User: A tryptophan sits among leucines and charged residues on a helical face of my target, a TfoX C-terminal domain-containing protein from Betaproteobacteria.

Target: MPTPHDLPGLGPKSMDMLAAAGIHGRADLEALGSVRAYLRVKAAGQNASLNLLWAMEGALTGQDWRKVARAERTRLLLELDAAQEAMRP

Starting minibinder: QKLKMSAADMEELMNQIKAIEAEDAARATAESAGEEMKREEKLAQRILRTIRNFRRRIRRRRLRQ

Computed backbone of the complex, before any changes:
Amino acid sequence: MPTPHDLPGLGPKSMDMLAAAGIHGRADLEALGSVRAYLRVKAAGQNASLNLLWAMEGALTGQDWRKVARAERTRLLLELDAAQEAMRP
Amino acid sequence: QKLKMSAADMEELMNQIKAIEAEDAARATAESAGEEMKREEKLAQRILRTIRNFRRRIRRRRLRQ
Repeated sequence: MPTPHDLPGLGPKSMDMLAAAGIHGRADLEALGSVRAYLRVKAAGQNASLNLLWAMEGALTGQDWRKVARAERTRLLLELDAAQEAMRP
Repeated sequence: QKLKMSAADMEELMNQIKAIEAEDAARATAESAGEEMKREEKLAQRILRTIRNFRRRIRRRRLRQ
């Protein structure tokens, strides 16, 4: 059973999506970072919204998802765009 | 190699994003948590689309030079 203490703000549904992408706890999420984890979840066929991105970043940094969305939205979306560009052949 | 955004291009993009955020903030009212999440998703998708379109425009401009 995953422990919510390790990833505050990520509920059972979010943890199921992460597990489907091979992400099984804080150590896995820390190694990938929120942006790469988000991309893996989407690649695994999960119907993740960008709110999952805020929640994962918040869990890693100790911030509420609203603060992440307000303060880090543009940075994270630029990182997401850049990561997707790096994956183009 | 992938095209890089110049400092001037990045400034222009950031100004476009700030305008989108200002428009969104001007329409904010008291919301439930569910409504807030939906509004944030729409805002984030709009900004992501803006970033992608801007990159595509810069790529086309540079290929013409």

How do they meet?

Advisor: The binder's second helix runs past target W54 and along R73, L77 and D81, while its first helix reaches target R73 and T74. Every structure and effect here comes from a prediction model, without experimental confirmation. Each mutant is made from the template, the best binder so far, and compared with it.

User: Binder K38, in the second helix, has no lasting target contact. Would you keep K38R or drop it?

Advisor: Either way; predicted binding doesn't shift, so the template stays. Arginine preserves the charge and also finds no partner.

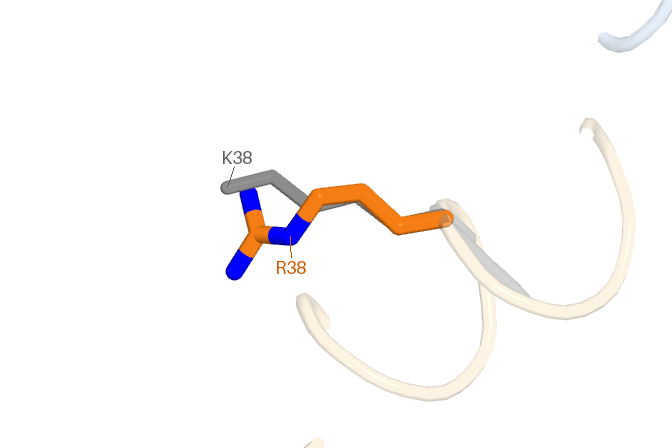
K38R, with the old side chain gray and the new one orange; target residues, blue in close-ups, are too distant to appear. The close-ups each come from a single predicted structure, whose polar contacts are dashed; the text counts only contacts that most of the models share.

User: Binder L3, in a loop, and N53, in the second helix, also lack stable contacts. What is the expected effect of L3V with N53R?

Advisor: Essentially none is expected, and neither is kept. The V3 backbone hydrogen-bonds to target E85 and binder M10 meets target L78, apparently to little benefit. Binder R53 stays unpaired.

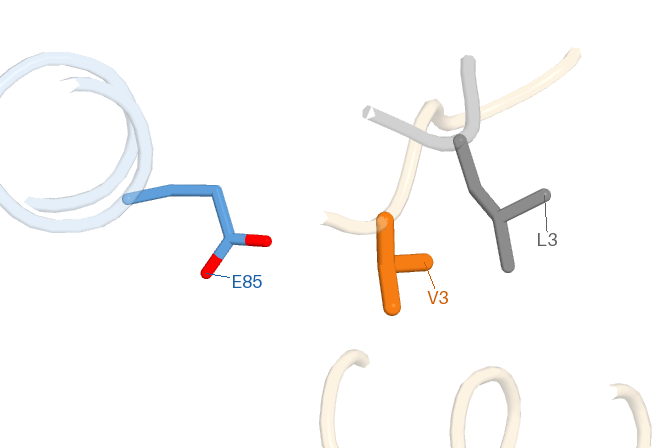
L3V beside target E85.

User: Binder A30 sits in a loop, with no hold on the target. Is binding better after A30N?

Advisor: Yes, predicted binding is far better, and this mutant becomes the template. N30 doesn't engage the target either, so contacts don't explain the gain. Asparagine may favor a turn that positions the helices.

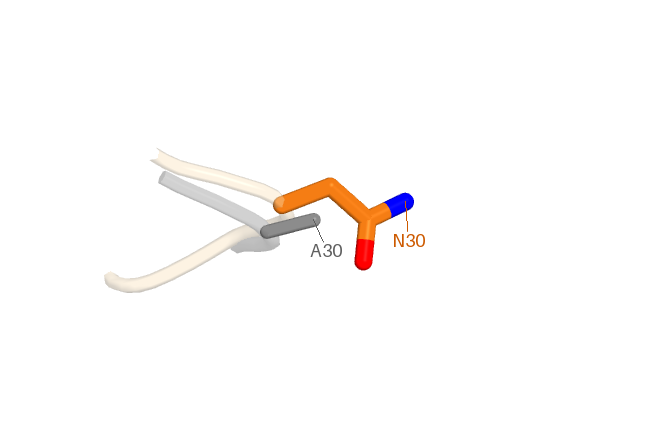
A30N, with no target residue near enough to draw.

User: In the second helix, binder M37 rests against target N51 and W65, its backbone hydrogen-bonded to N51. Would M37Y bind less well than the template?

Advisor: No, about as well in the prediction, so methionine stays. Tyrosine makes the same contacts, suggesting room for a ring, though binder E41 slips off target L50.

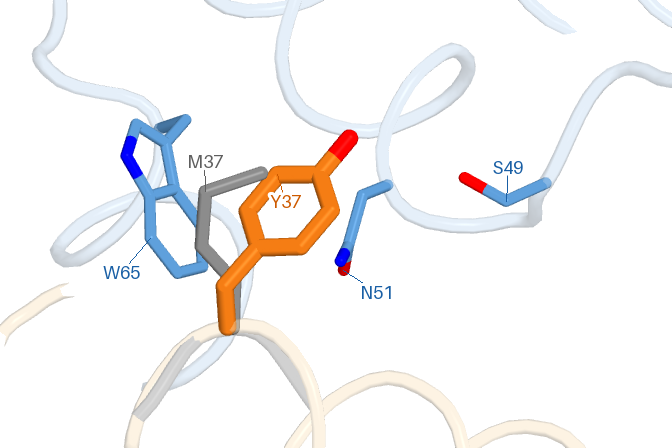
M37Y with target S49, N51 and W65.

User: Further along, binder R52 hydrogen-bonds to target Q84. Would ordering R52Q give me a better binder?

Advisor: No, a predicted equivalent, which isn't adopted. Glutamine only grazes target D81 and Q84, so that hydrogen bond seems dispensable.

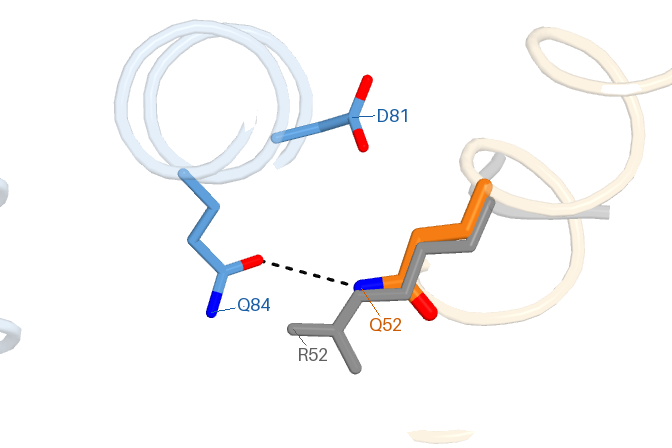
R52Q near target D81 and Q84.

User: Binder A44, midway along that helix, nestles against target L50 and W54. Keep A44S or drop it?

Advisor: Either way; computed binding holds level, and alanine remains. Serine keeps both contacts and hydrogen-bonds to target W54, while binder E40 loses its bond and packing there. One partner may simply replace another.

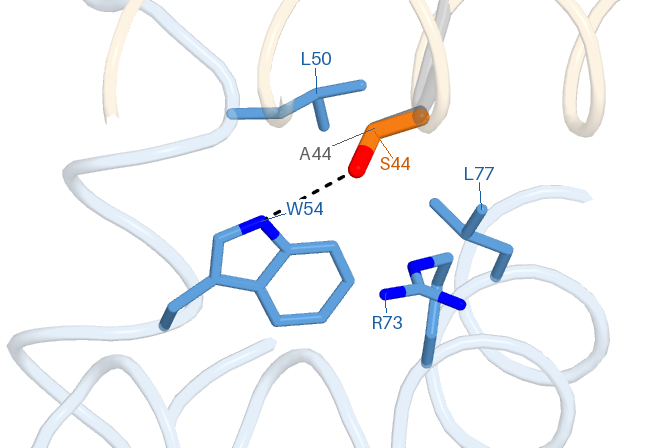
A44S amid target L50, W54, R73 and L77.

User: Binder I17, in the first helix, just brushes target T74. What should I expect from I17H?

Advisor: It is expected to diminish binding greatly, so it is dropped. Histidine actually makes fuller contact with target T74, which doesn't account for the loss. Perhaps the more polar ring fits poorly between the binder's helices.

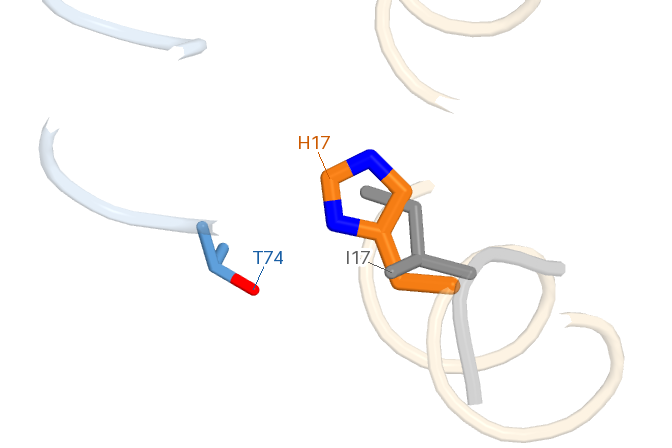
I17H beside target T74.

User: In the second helix, binder E41 lies against target S49 and L50 and hydrogen-bonds to the backbone of L50 and N51. Is binding better after E41R?

Advisor: Not better; it is modelled as unchanged, and E41 stays. Arginine merely skims target S49 and N51, while binder M37 and Q45 lose their packing on target N51 and L50, respectively. This edge of the interface probably contributes little.

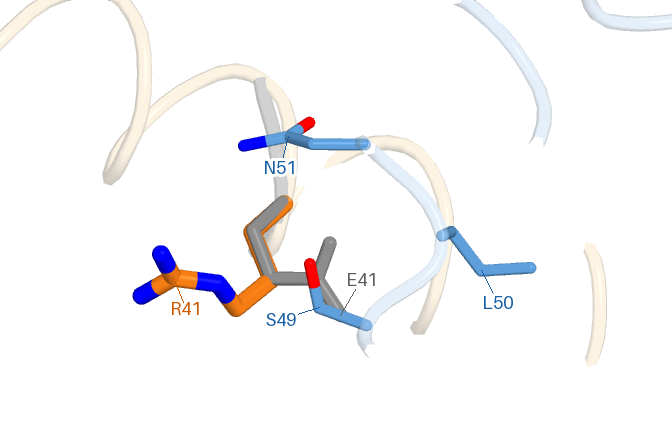
E41R with target S49, L50 and N51.

User: Nearby, binder L43 leans on target R73. Would L43Y bind less well than the template?

Advisor: No, it is predicted to bind about as well, and isn't carried forward. Tyrosine hardly reaches target R73, and packing on target N51, W65 and R66 thins. The first helix may compensate: binder I17 and E21 engage target T74, and binder D24 forms a salt bridge with target R73.

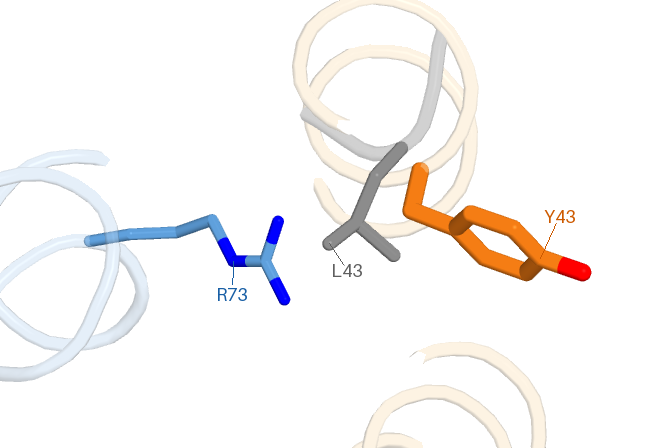
L43Y beside target R73.

User: Back to binder M37, against target N51 and W65. Would ordering M37H give me a better binder?

Advisor: No, a worse one by prediction, so it is discarded. Histidine retains the contacts, leaving the loss unexplained. Since tyrosine is tolerated, the position may prefer more hydrophobic surface than histidine offers.

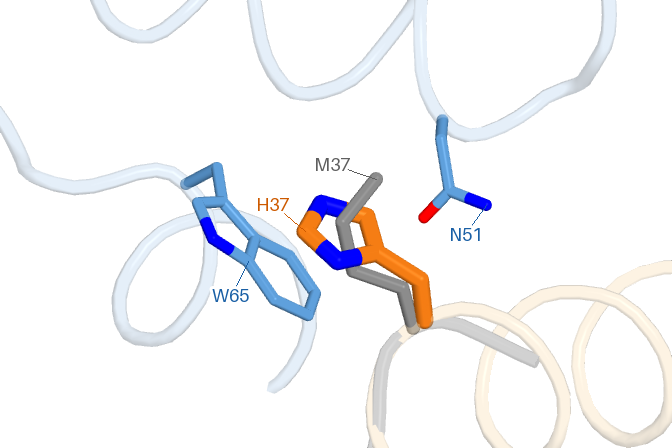
M37H with target N51 and W65.

User: Binder A44 touches target L50 and W54, while binder R59, late in the second helix, pairs with target E85 near the like-charged R88. Keep or drop A44D with R59I?

Advisor: Either way; predicted binding doesn't move, and neither does the template. D44 keeps its packing, hydrogen-bonds to target W54 and forms a salt bridge with target R73, which loses its bridge to binder E21. Binder I59 has no stable partner. Gains and losses may cancel, but the two mutations can't be judged separately.

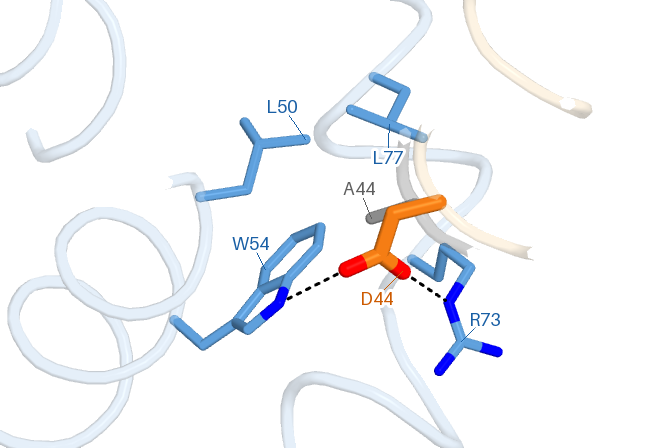
A44D amid target L50, W54, R73 and L77.

User: Binder I51, in the second helix, sits against target L77, L78 and D81. In short, what is I51R expected to do?

Advisor: It is expected to diminish binding, so isoleucine stays. Arginine still contacts target L78 and D81 and adds a salt bridge to D81, but leaves L77. The charge pair probably can't repay the lost hydrophobic fit.

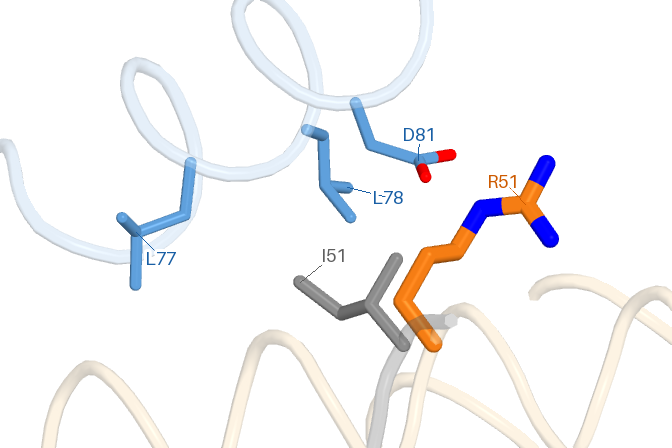
I51R with target L77, L78 and D81.

User: One turn earlier, binder I47 also presses on target L77. Is binding better after I47Q?

Advisor: No, it is predicted to be far worse, and the mutant is dropped. Glutamine makes only glancing contact with target R73, T74 and L77. A polar amide is likely a poor cover for that leucine.

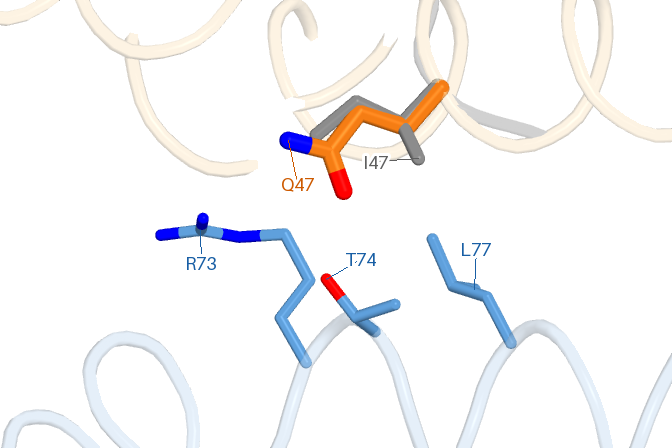
I47Q near target R73, T74 and L77.

User: Returning to binder L43, which rests on target R73, would L43G bind less well than the template?

Advisor: Yes, far less well in the prediction, so leucine remains. Glycine scarcely meets target R73, and binder E40 loses its hydrogen bond to target W54. Most other shifts resemble those of the tolerated tyrosine, so the likelier cause is that glycine destabilizes the helix or removes supporting bulk.

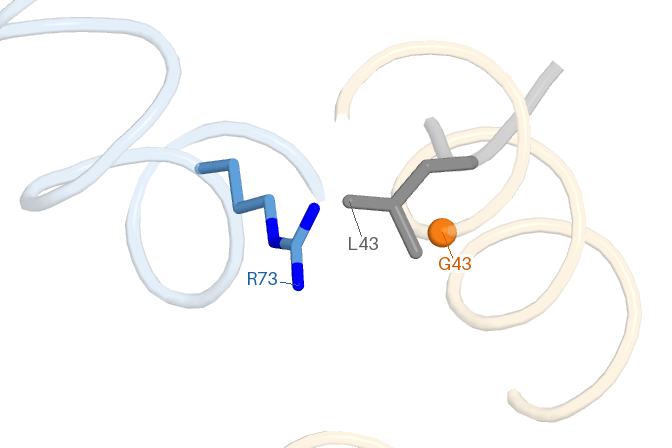
L43G beside target R73.

User: Binder E36, early in the second helix, lies against target R66 in a salt bridge. Would ordering E36R give me a better binder?

Advisor: Yes, a better one as modelled, and it becomes the template. R36 gives up the bridge and sits near target R70, a like charge, which doesn't explain a gain. Binder M37 loses packing on target N51, and binder E40 leaves target W54. Meanwhile, binder K2 meets target A86 and hydrogen-bonds to the backbone of target R88, and the binder's L3 backbone bonds to target E85. The benefit may come from a shifted pose that engages this end of the site.

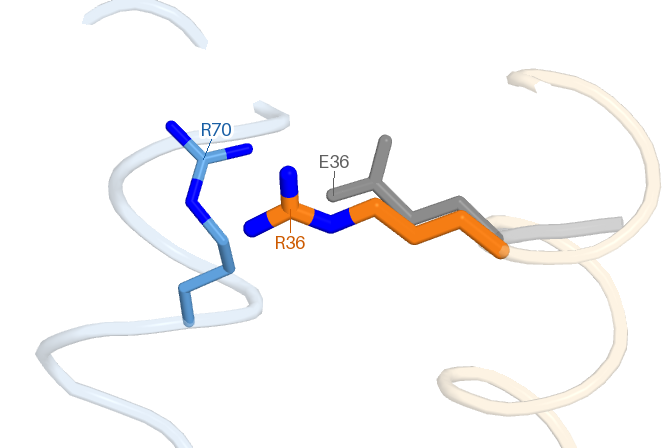
E36R near target R70, with the old binder laid onto the new pose.

User: Binder L3 now has that backbone bond to target E85. Would you keep L3Y or drop it?

Advisor: Either way; computed binding is about the same, so the template stands. Tyrosine rests against target E85 in place of the bond, and binder K2 lets go of target A86 and R88. It looks like an even trade.

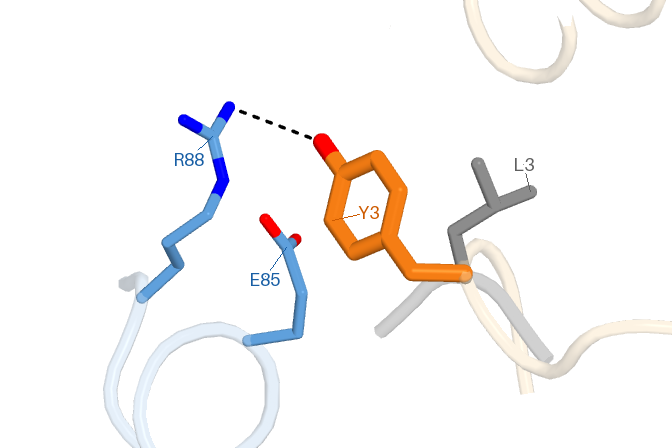
L3Y with target E85 and R88.

User: In the first helix, binder E21 forms a salt bridge with target R73 and a hydrogen bond with T74. What is the expected effect of E21D?

Advisor: No real effect is expected, and glutamate stays. The shorter aspartate keeps the bridge but loses the hydrogen bond, and binder L43 comes off target R73. The negative charge may be enough here.

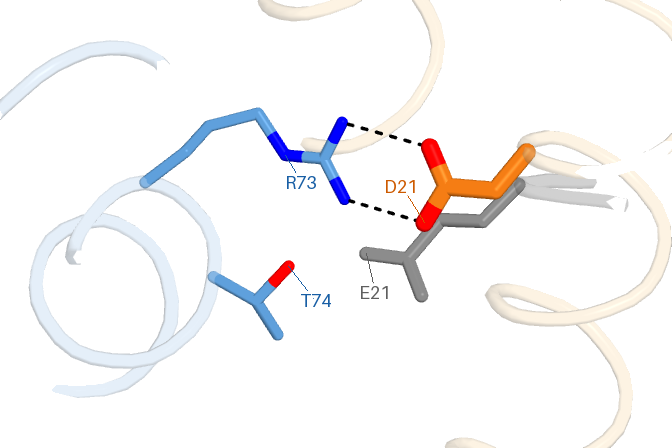
E21D with target R73 and T74.

User: In the opening loop, binder L3 bonds through its backbone to target E85, and binder M5 grazes target D81. Is binding better after L3V with M5F?

Advisor: Better, yes, by prediction, and both enter the template. V3 keeps the backbone bond, F5 still only brushes target D81, and binder K2 trades its hydrogen bond to target R88 for packing. The loop may settle more favorably, though these small changes don't clearly explain the gain. Neither mutation appears alone, so the credit belongs to the pair.

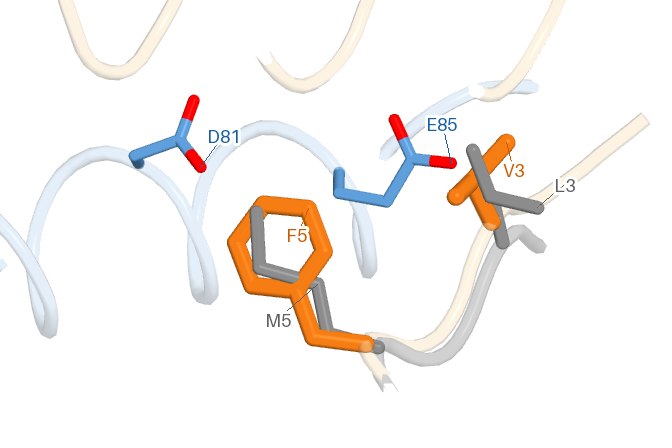
L3V and M5F with target D81 and E85.

User: Which design is best overall?

Advisor: The one carrying L3V, M5F, A30N and E36R, which is predicted to bind far better than the start, with a confidently modelled interface.

Final binder: QKVKFSAADMEELMNQIKAIEAEDAARATNESAGERMKREEKLAQRILRTIRNFRRRIRRRRLRQ

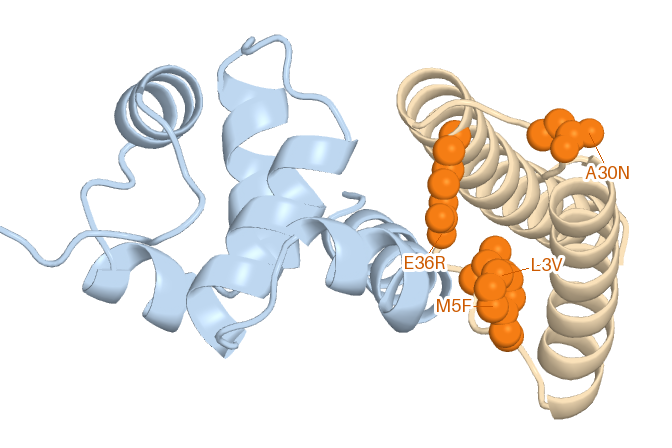
The final complex, with the target pale blue, the binder pale orange and side chains that differ from the start as orange spheres.

User: What does this target want from a binder?

Advisor: The predictions favor hydrophobic side chains at binder positions 47 and 51, covering target L77 and L78, with binder L48 alongside. Charge pairs flank that patch: an acid at binder 21 faces target R73, and binder R55 and R59 face target D81 and E85, although no mutant isolates those bridges. Target W54 has no steady partner in the final complex.

Within the binder, the predictions favor isoleucine at 17, bulk such as leucine or tyrosine at 43, asparagine at 30 and arginine at 36. They also favor V3 with F5, in a loop that reaches target E85, A86 and R88. They disfavor histidine at binder 17 or 37, glycine at 43, and trading the isoleucines at 47 and 51 for polar or charged residues, even when that adds a salt bridge.